The target is an EfeO-type cupredoxin-like domain-containing protein from a Deltaproteobacteria bacterium.

Target sequence: MRRSPRSVFAHLAVAGPRATVSRFGEVYAFSPAFVAVHRDEPTEISFWNLQPDDDHDFMLVGPDAQVLMKILLPALRKTTYVFTFHDEGLFTFYCTMHQPEMSGQILVLPSRSG

Starting minibinder: QIQEIDDTRLTIKDLKKILSIMIENSGKSNKEIMNEISKSFPPRPEGGDDGGDEESKKRFYRFLYKVIENLIFEFNTKEDLLELLKEIQ

A model of the two together, with the target as the first chain:
């Protein structure tokens, strides 16, 4: 069965006495912190910053610490980008202001047609 | 700059181990699967010798648990896990 292109969906945790706070303490987090996509196809990546008062960013780096993407994530805004990966492997992302806890990985799989 | 994040980063080898454990324990509860994976990833205070081992251990396990939960949600059948494992080199 052929899969449709996947959207990467990230939510930013809100500090305070919410379920994410009771689980992770008062830290910021991307949710999900791990996603899988396929190389050589356009991938829509959507970010929902659910915090009312805090801006964040999304820094995506390659294996050699090369910056692939840096996106501002304004408070209470949805931000959407389309990105095509050209190399397989695990790619790291993080908020530059809240690392290491506000981080995650994207697993880039081989092309579906190969 | 990226050095702090390297202590919370999984490798492809780590992912293969996690997926194998999830496949072997297919049909068990999510909690049981998370426990089995955690046994295979003992604390690694590689980030320093500063005696802050407890905090470093907590950070590592928080990260690991986030990844395992995402894997369980995204790949919740044995067939999905086998397909993912086949796609990883």
């Amino acid at each position: 069965m052929r899969r449709s292109p996947r959207s990467v969906f990230a939510h930013l945790a809100v500090a305070g006495p919410r379920a994410t706070v009771s689980r992770f303490g008062e830290v910021y987090a991307f949710s999900p912190a791990f996603v899988a996509v396929h190389r050589d196809e356009p991938t829509e990546i959507s970010f929902w910053n659910l915090q009312p008062d805090d801006d964040h960013d999304f820094m995506l780096v390659g294996p050699d610490a090369q910056v692939l993407m840096k996106i501002l994530l304004p408070a209470l805004r949805k931000t959407t980008y389309v990105f095509t990966f050209h190399d397989e492997g695990l790619f790291t992302f993080y908020c530059t202001m809240h690392q290491p806890e506000m981080s995650g990985q994207i697993l880039v799989l081989p092309s579906r047609s190969g | 700059q990226i050095q702090e994040i390297d202590d919370t980063r999984l490798t492809i080898k780590d992912l293969k181990k996690i997926l194998s454990i999830m496949i072997e324990n297919s049909g068990k509860s999510n909690k049981e699967i998370m426990n089995e994976i955690s046994k295979s990833f003992p604390p690694r205070p590689e980030g320093g010798d500063d005696g802050g081992d407890e905090e470093s251990k907590k950070r590592f396990y928080r990260f690991l648990y986030k990844v395992i939960e995402n894997l369980i949600f995204e790949f919740n059948t044995k067939e999905d896990l086998l397909e993912l494992l086949k796609e990883i080199q």

All structures and binding outcomes here are computed predictions, not measurements.

## Mutant 1: I12V

Binder I12, in helix 2, rests against target L90. With I12V, the binder's predicted hold on the target loosens, so the starting design remains the incumbent, the best so far. No reliable bound structure emerges. Valine is one carbon shorter and may reach L90 poorly.

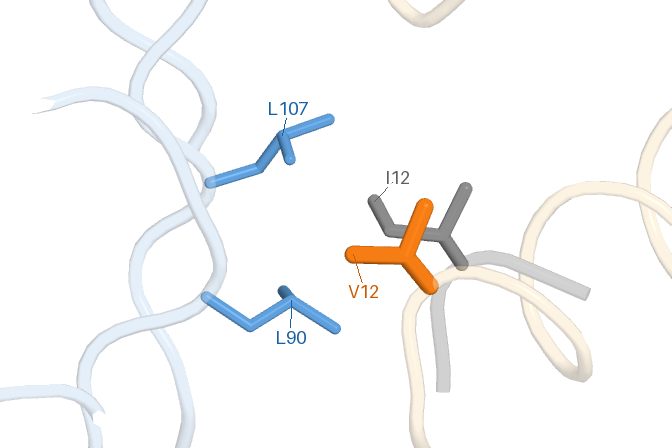
I12V near target L90 and L107, with the old side chain gray, the new one orange and target residues blue. Here and below, any dashes link polar atoms that lie close in one sampled model; a bond that most other predictions lack is treated as absent in the text.

## Mutant 2: R9L

Binder R9, in the loop after helix 1, lies against target Q105. The R9L variant, set against the incumbent, is predicted to be a far stronger binder and takes its place. Leucine keeps Q105 and adds target T92 and G104, while helix 1 gains contacts with target Y94 and P100. A compact hydrophobic side chain probably suits this strand surface better than a long, charged one.

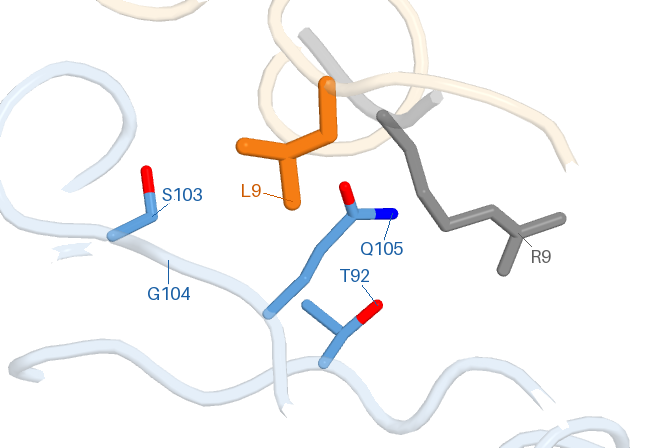
R9L beside target T92, S103, G104 and Q105.

## Mutant 3: K66Q

Binder K66, in helix 4, only grazes target A29 and A33. K66Q appears detrimental to predicted binding and is dropped. Glutamine brushes target F30 and A33, and binder R62 loses its salt bridge to target E101, so the cost may be indirect.

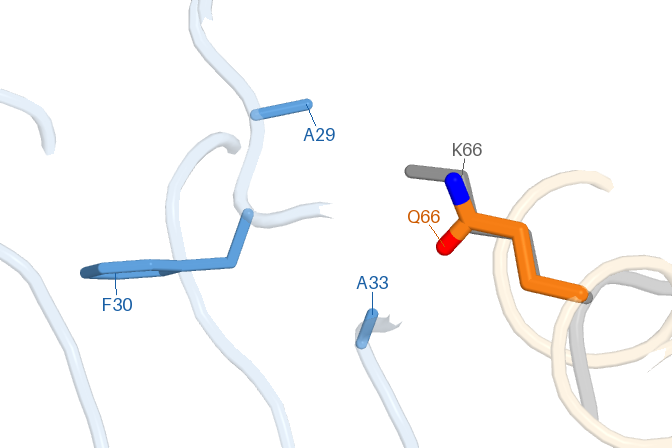
K66Q near target A29, F30 and A33.

## Mutant 4: T8G, I12V, K66R, L84V

Binder T8 (helix 1) skims target P100, and K66 skims A29 and A33. Binder I12 and L84 (helix 5) meet target L90 and L109, respectively. With these mutations, the computed hold loosens greatly, and the incumbent stays. The binder cannot be placed reliably. I12V is already unfavorable alone, and glycine may destabilize helix 1, but the effects cannot be separated.

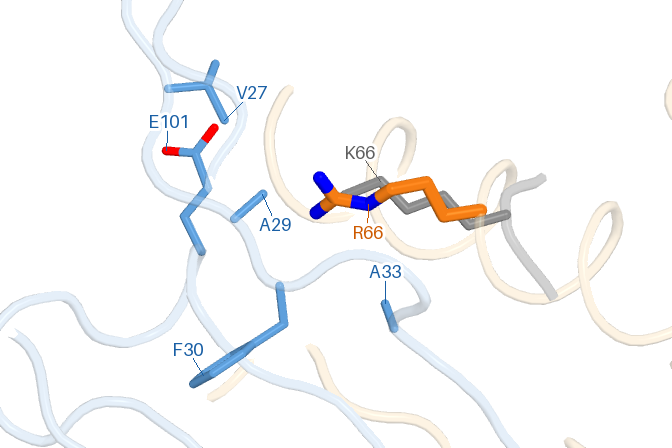
K66R among target V27, A29, F30, A33 and E101.

## Mutant 5: I12L, D14E, R62M, E87Q

Binder I12 touches target L90, R62 (helix 4) pairs with target E101, and E87 (helix 5) meets target L109. D14, in binder helix 2, has no steady partner. This variant is a stronger predicted binder than the incumbent, and all four mutations carry forward. L12 keeps its contact, Q87 adds target P110, and E14 and M62 make no lasting contact. No single mutation can be credited, but the salt bridge seems dispensable here.

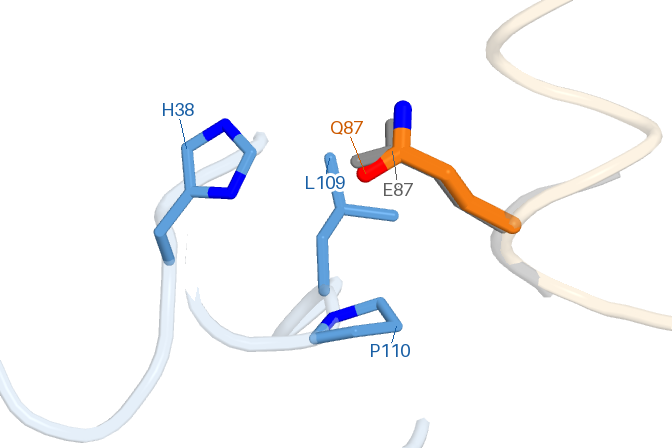
E87Q near target H38, L109 and P110.

## Mutant 6: R59K

Binder R59, in helix 4, lies across target P100 and E101. R59K appears highly detrimental to modelled binding and is discarded. Lysine keeps the charge but hardly reaches either residue, suggesting that arginine's length and flat guanidinium group matter.

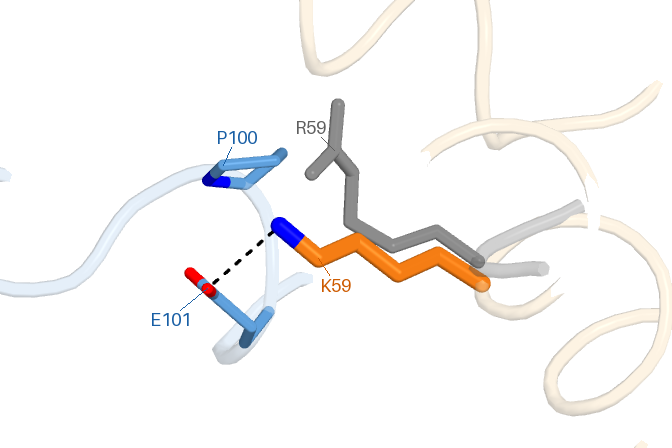
R59K beside target P100 and E101.

## Mutant 7: L12M, F63M, V67Q, I88A

In binder helix 4, F63 covers target A33, G104 and Q105, and V67 meets target F34. Binder L12 and I88 (helix 5) touch target L90 and L107, respectively. With these mutations, the predicted hold loosens sharply, and none is kept.

The binder settles differently: M63 moves to target P100 and E101, and A88 only grazes target L109. M12 adds target L107, and Q67 hydrogen-bonds to target Q105 and the A33 backbone, but binder N70 loses its bond to the target F34 backbone. The new polar contacts apparently cannot repay the lost hydrophobic bulk.

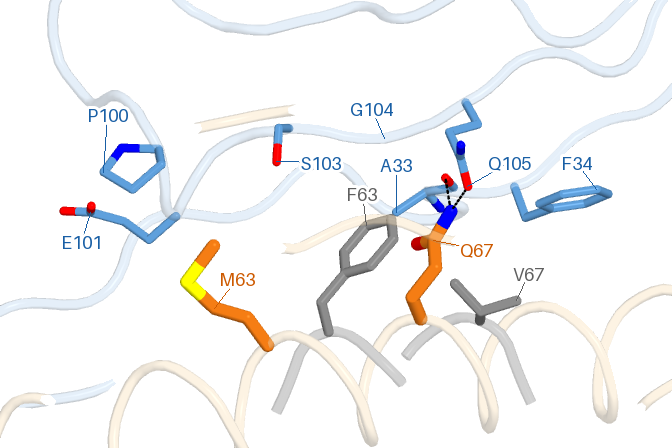
F63M and V67Q near target A33, F34, P100, E101 and Q105, with the old binder laid onto the new pose.

## Mutant 8: V67T

Binder V67 sits against the ring of target F34. The V67T variant is expected to be a far weaker binder than the incumbent, which stays. Threonine has nearly the same shape and still touches F34, so the likely penalty is burying a hydroxyl against a nonpolar surface.

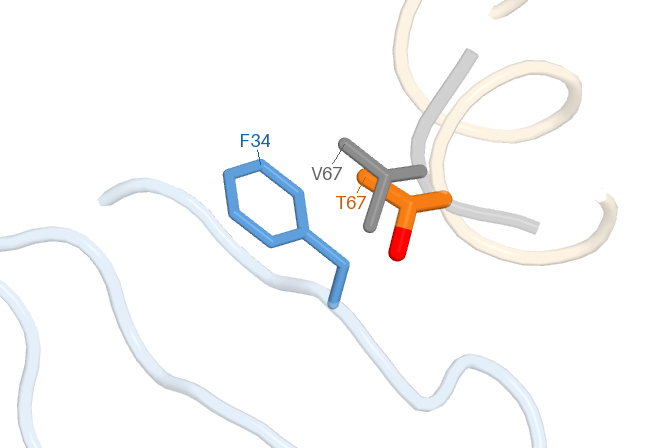
V67T beside target F34.

## Mutant 9: L9F

Binder L9 nestles against target T92, G104 and Q105. L9F appears strongly detrimental to computed binding, so leucine stays. The ring keeps these partners and adds target S103, but binder Q1 and I5 lose target Q99, and E4 loses target P100. The extra bulk may nudge helix 1 out of place.

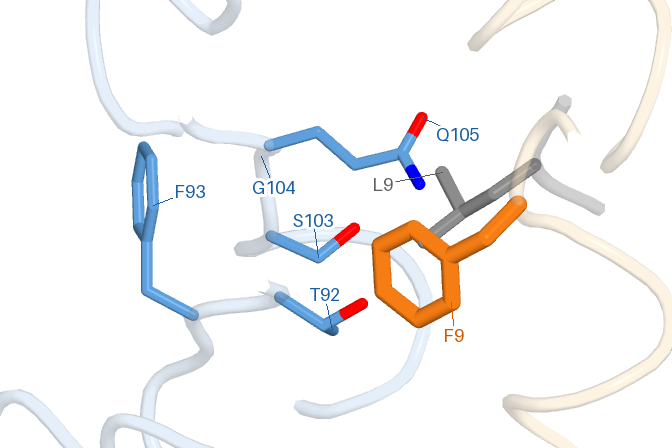
L9F among target T92, F93, S103, G104 and Q105.

## Mutant 10: E54K, E55R, R59K

Binder E54 and E55, in helix 4, have no stable partners, while R59 contacts target P100 and E101. With these mutations, the modelled hold loosens, and the incumbent stands. K54 and R55 stay unengaged. K59 keeps both partners and forms a salt bridge with E101, while binder Q1 loses target Q99. R59K is the likely liability, given its result alone.

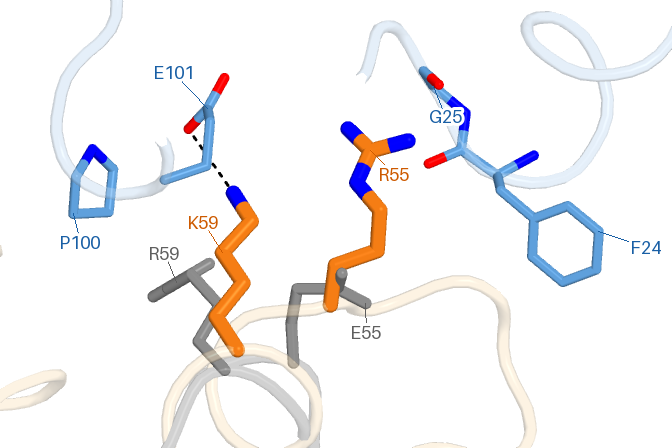
R59K and E55R with target F24, G25, P100 and E101.

## Mutant 11: Q1L, L9T, L15K

At the binder's N terminus, Q1 touches target Q99. L9 meets target T92, G104 and Q105, and L15 (helix 2) spans target F34 and L107. Set against the incumbent, this variant is a far weaker predicted binder and is dropped. Its placement is uncertain, but making two hydrophobic contact residues polar or charged is a plausible cause.

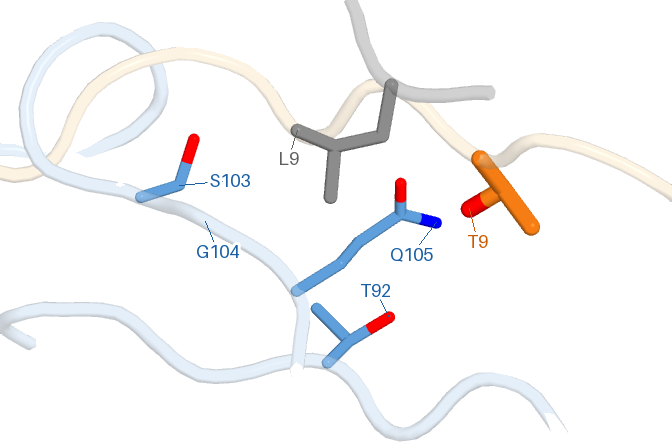
L9T near target T92, S103, G104 and Q105, with the variant laid onto the earlier design's pose.

## Mutant 12: I5Y, T8Y, L12V, K66F

Binder I5 (helix 1) contacts target Y94, Q99 and P100, and L12 meets target L90. T8 lightly touches target P100 and S103, as K66 does A29 and A33. The combination appears very detrimental to predicted binding and is set aside. No dependable complex results. The new rings may crowd the interface, and valine at position 12 is again suspect.

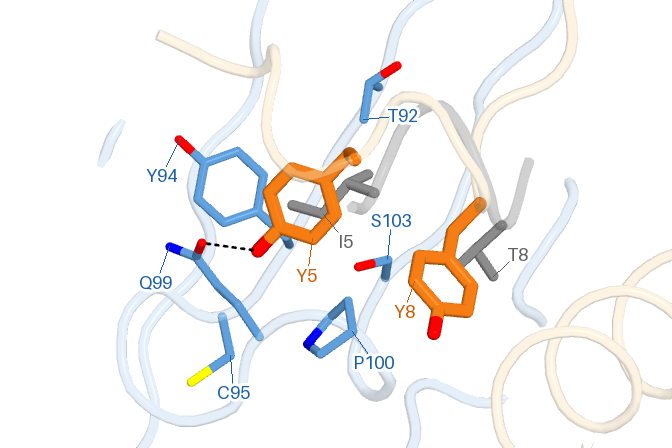
I5Y and T8Y near target T92, Y94, Q99, P100 and S103.

## Mutant 13: I2L, K66L, N70D

Binder I2 (helix 1) touches target Y94, and K66 skims target A29 and A33. N70 (helix 4) leans on target F34 and hydrogen-bonds to its backbone. With these mutations, the predicted hold tightens, making this the incumbent.

L2 adds target A65, L66 settles onto target A33, and binder Y65 gains target F24. D70 touches target P32 and hydrogen-bonds to the backbone of A33 and F34. A carboxylate suits backbone NH groups and leucine suits alanine's methyl, so both may help, though neither is tested alone.

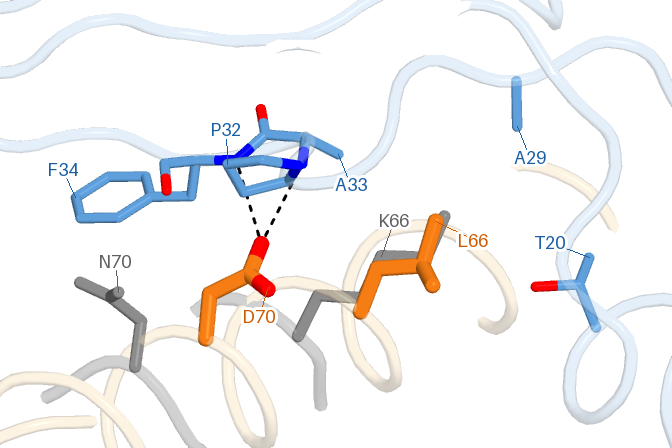
N70D and K66L near target T20, A29, P32, A33 and F34.

## Mutant 14: I5V, L66F, D70E

Binder I5 meets target Y94, Q99 and P100, while L66 and D70 engage the target's P32 to F34 stretch. This variant is computed to be a weaker binder than the incumbent and is not kept. V5 loses Q99, F66 merely brushes target A15, and E70 touches P32 and F34 without the backbone bonds. Each keeps its broad chemistry, so size is the likely problem.

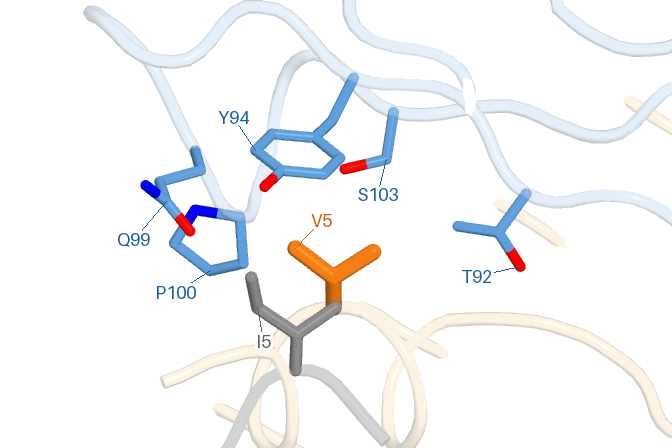
I5V near target T92, Y94, Q99, P100 and S103.

## Mutant 15: Q1N, L15F, D70M, L84P

Binder Q1 touches target Q99, L15 target F34 and L107, D70 target P32 to F34, and L84 target L109. These mutations appear severely detrimental to modelled binding, and the incumbent remains. There is no trustworthy pose to explain why. Methionine cannot replace aspartate's hydrogen bonding, proline may break helix 5, and phenylalanine may be too large.

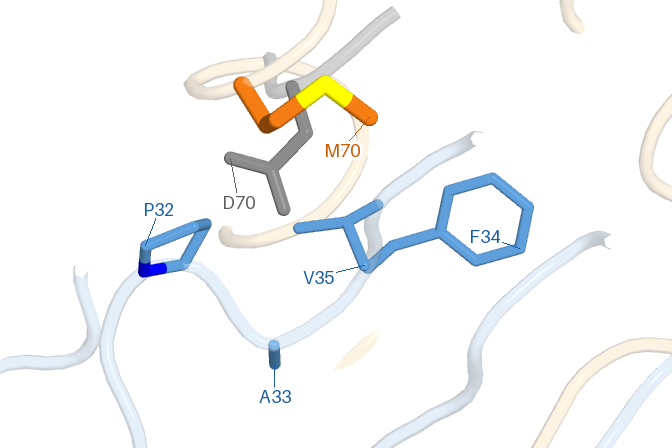
D70M beside target P32, A33, F34 and V35.

## Mutant 16: R59K

Binder R59 still rests on target P100 and E101. With R59K, the predicted hold loosens, so arginine stays. Lysine touches P100 and forms a salt bridge with E101, while binder L9 loses target S103. Again, charge alone seems unable to replace arginine's shape.

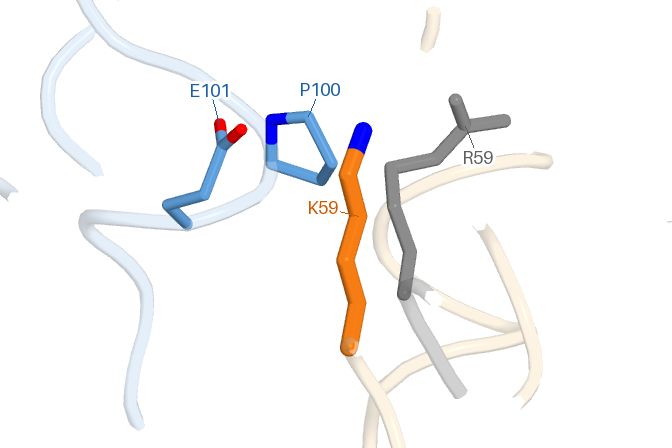
R59K next to target P100 and E101.

## What the target wants

The overall best is mutant 13, predicted to bind far better than the start, with a confidently modelled interface. It carries I2L, R9L, I12L, D14E, R62M, K66L, N70D and E87Q.

Final sequence: QLQEIDDTLLTLKELKKILSIMIENSGKSNKEIMNEISKSFPPRPEGGDDGGDEESKKRFYMFLYLVIEDLIFEFNTKEDLLELLKQIQ

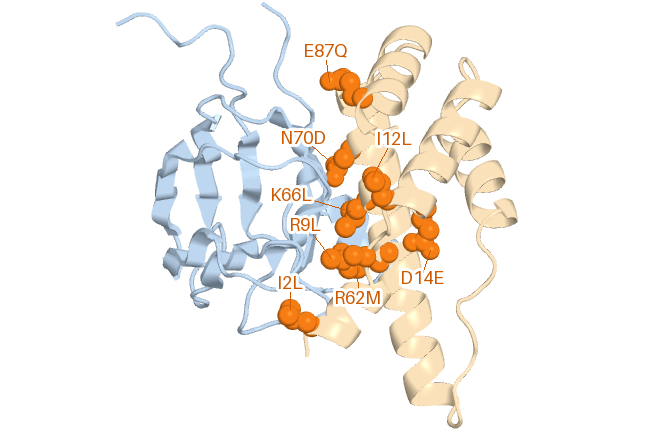
The final complex, with the target pale blue, the binder pale orange and side chains that differ from the start as orange spheres.

Single mutations give the clearest guidance. The predictions favor leucine at binder position 9, against target T92, G104 and Q105, and nonpolar valine at 67, against target F34. They also favor arginine at 59, over target P100 and E101, and an aliphatic side chain larger than valine at 12, against target L90.

Combined mutations, less conclusively, favor aspartate at binder position 70 for the target's A33 and F34 backbone, leucine at 66, and keeping hydrophobic binder residues I5, L15, F63, L84 and I88.

The predictions argue against polar groups facing the target F34 ring, an aromatic residue at binder position 9 and probably 66, valine at 12 and lysine at 59. They favor a close fit, for which an extra hydrogen bond or salt bridge is no reliable substitute.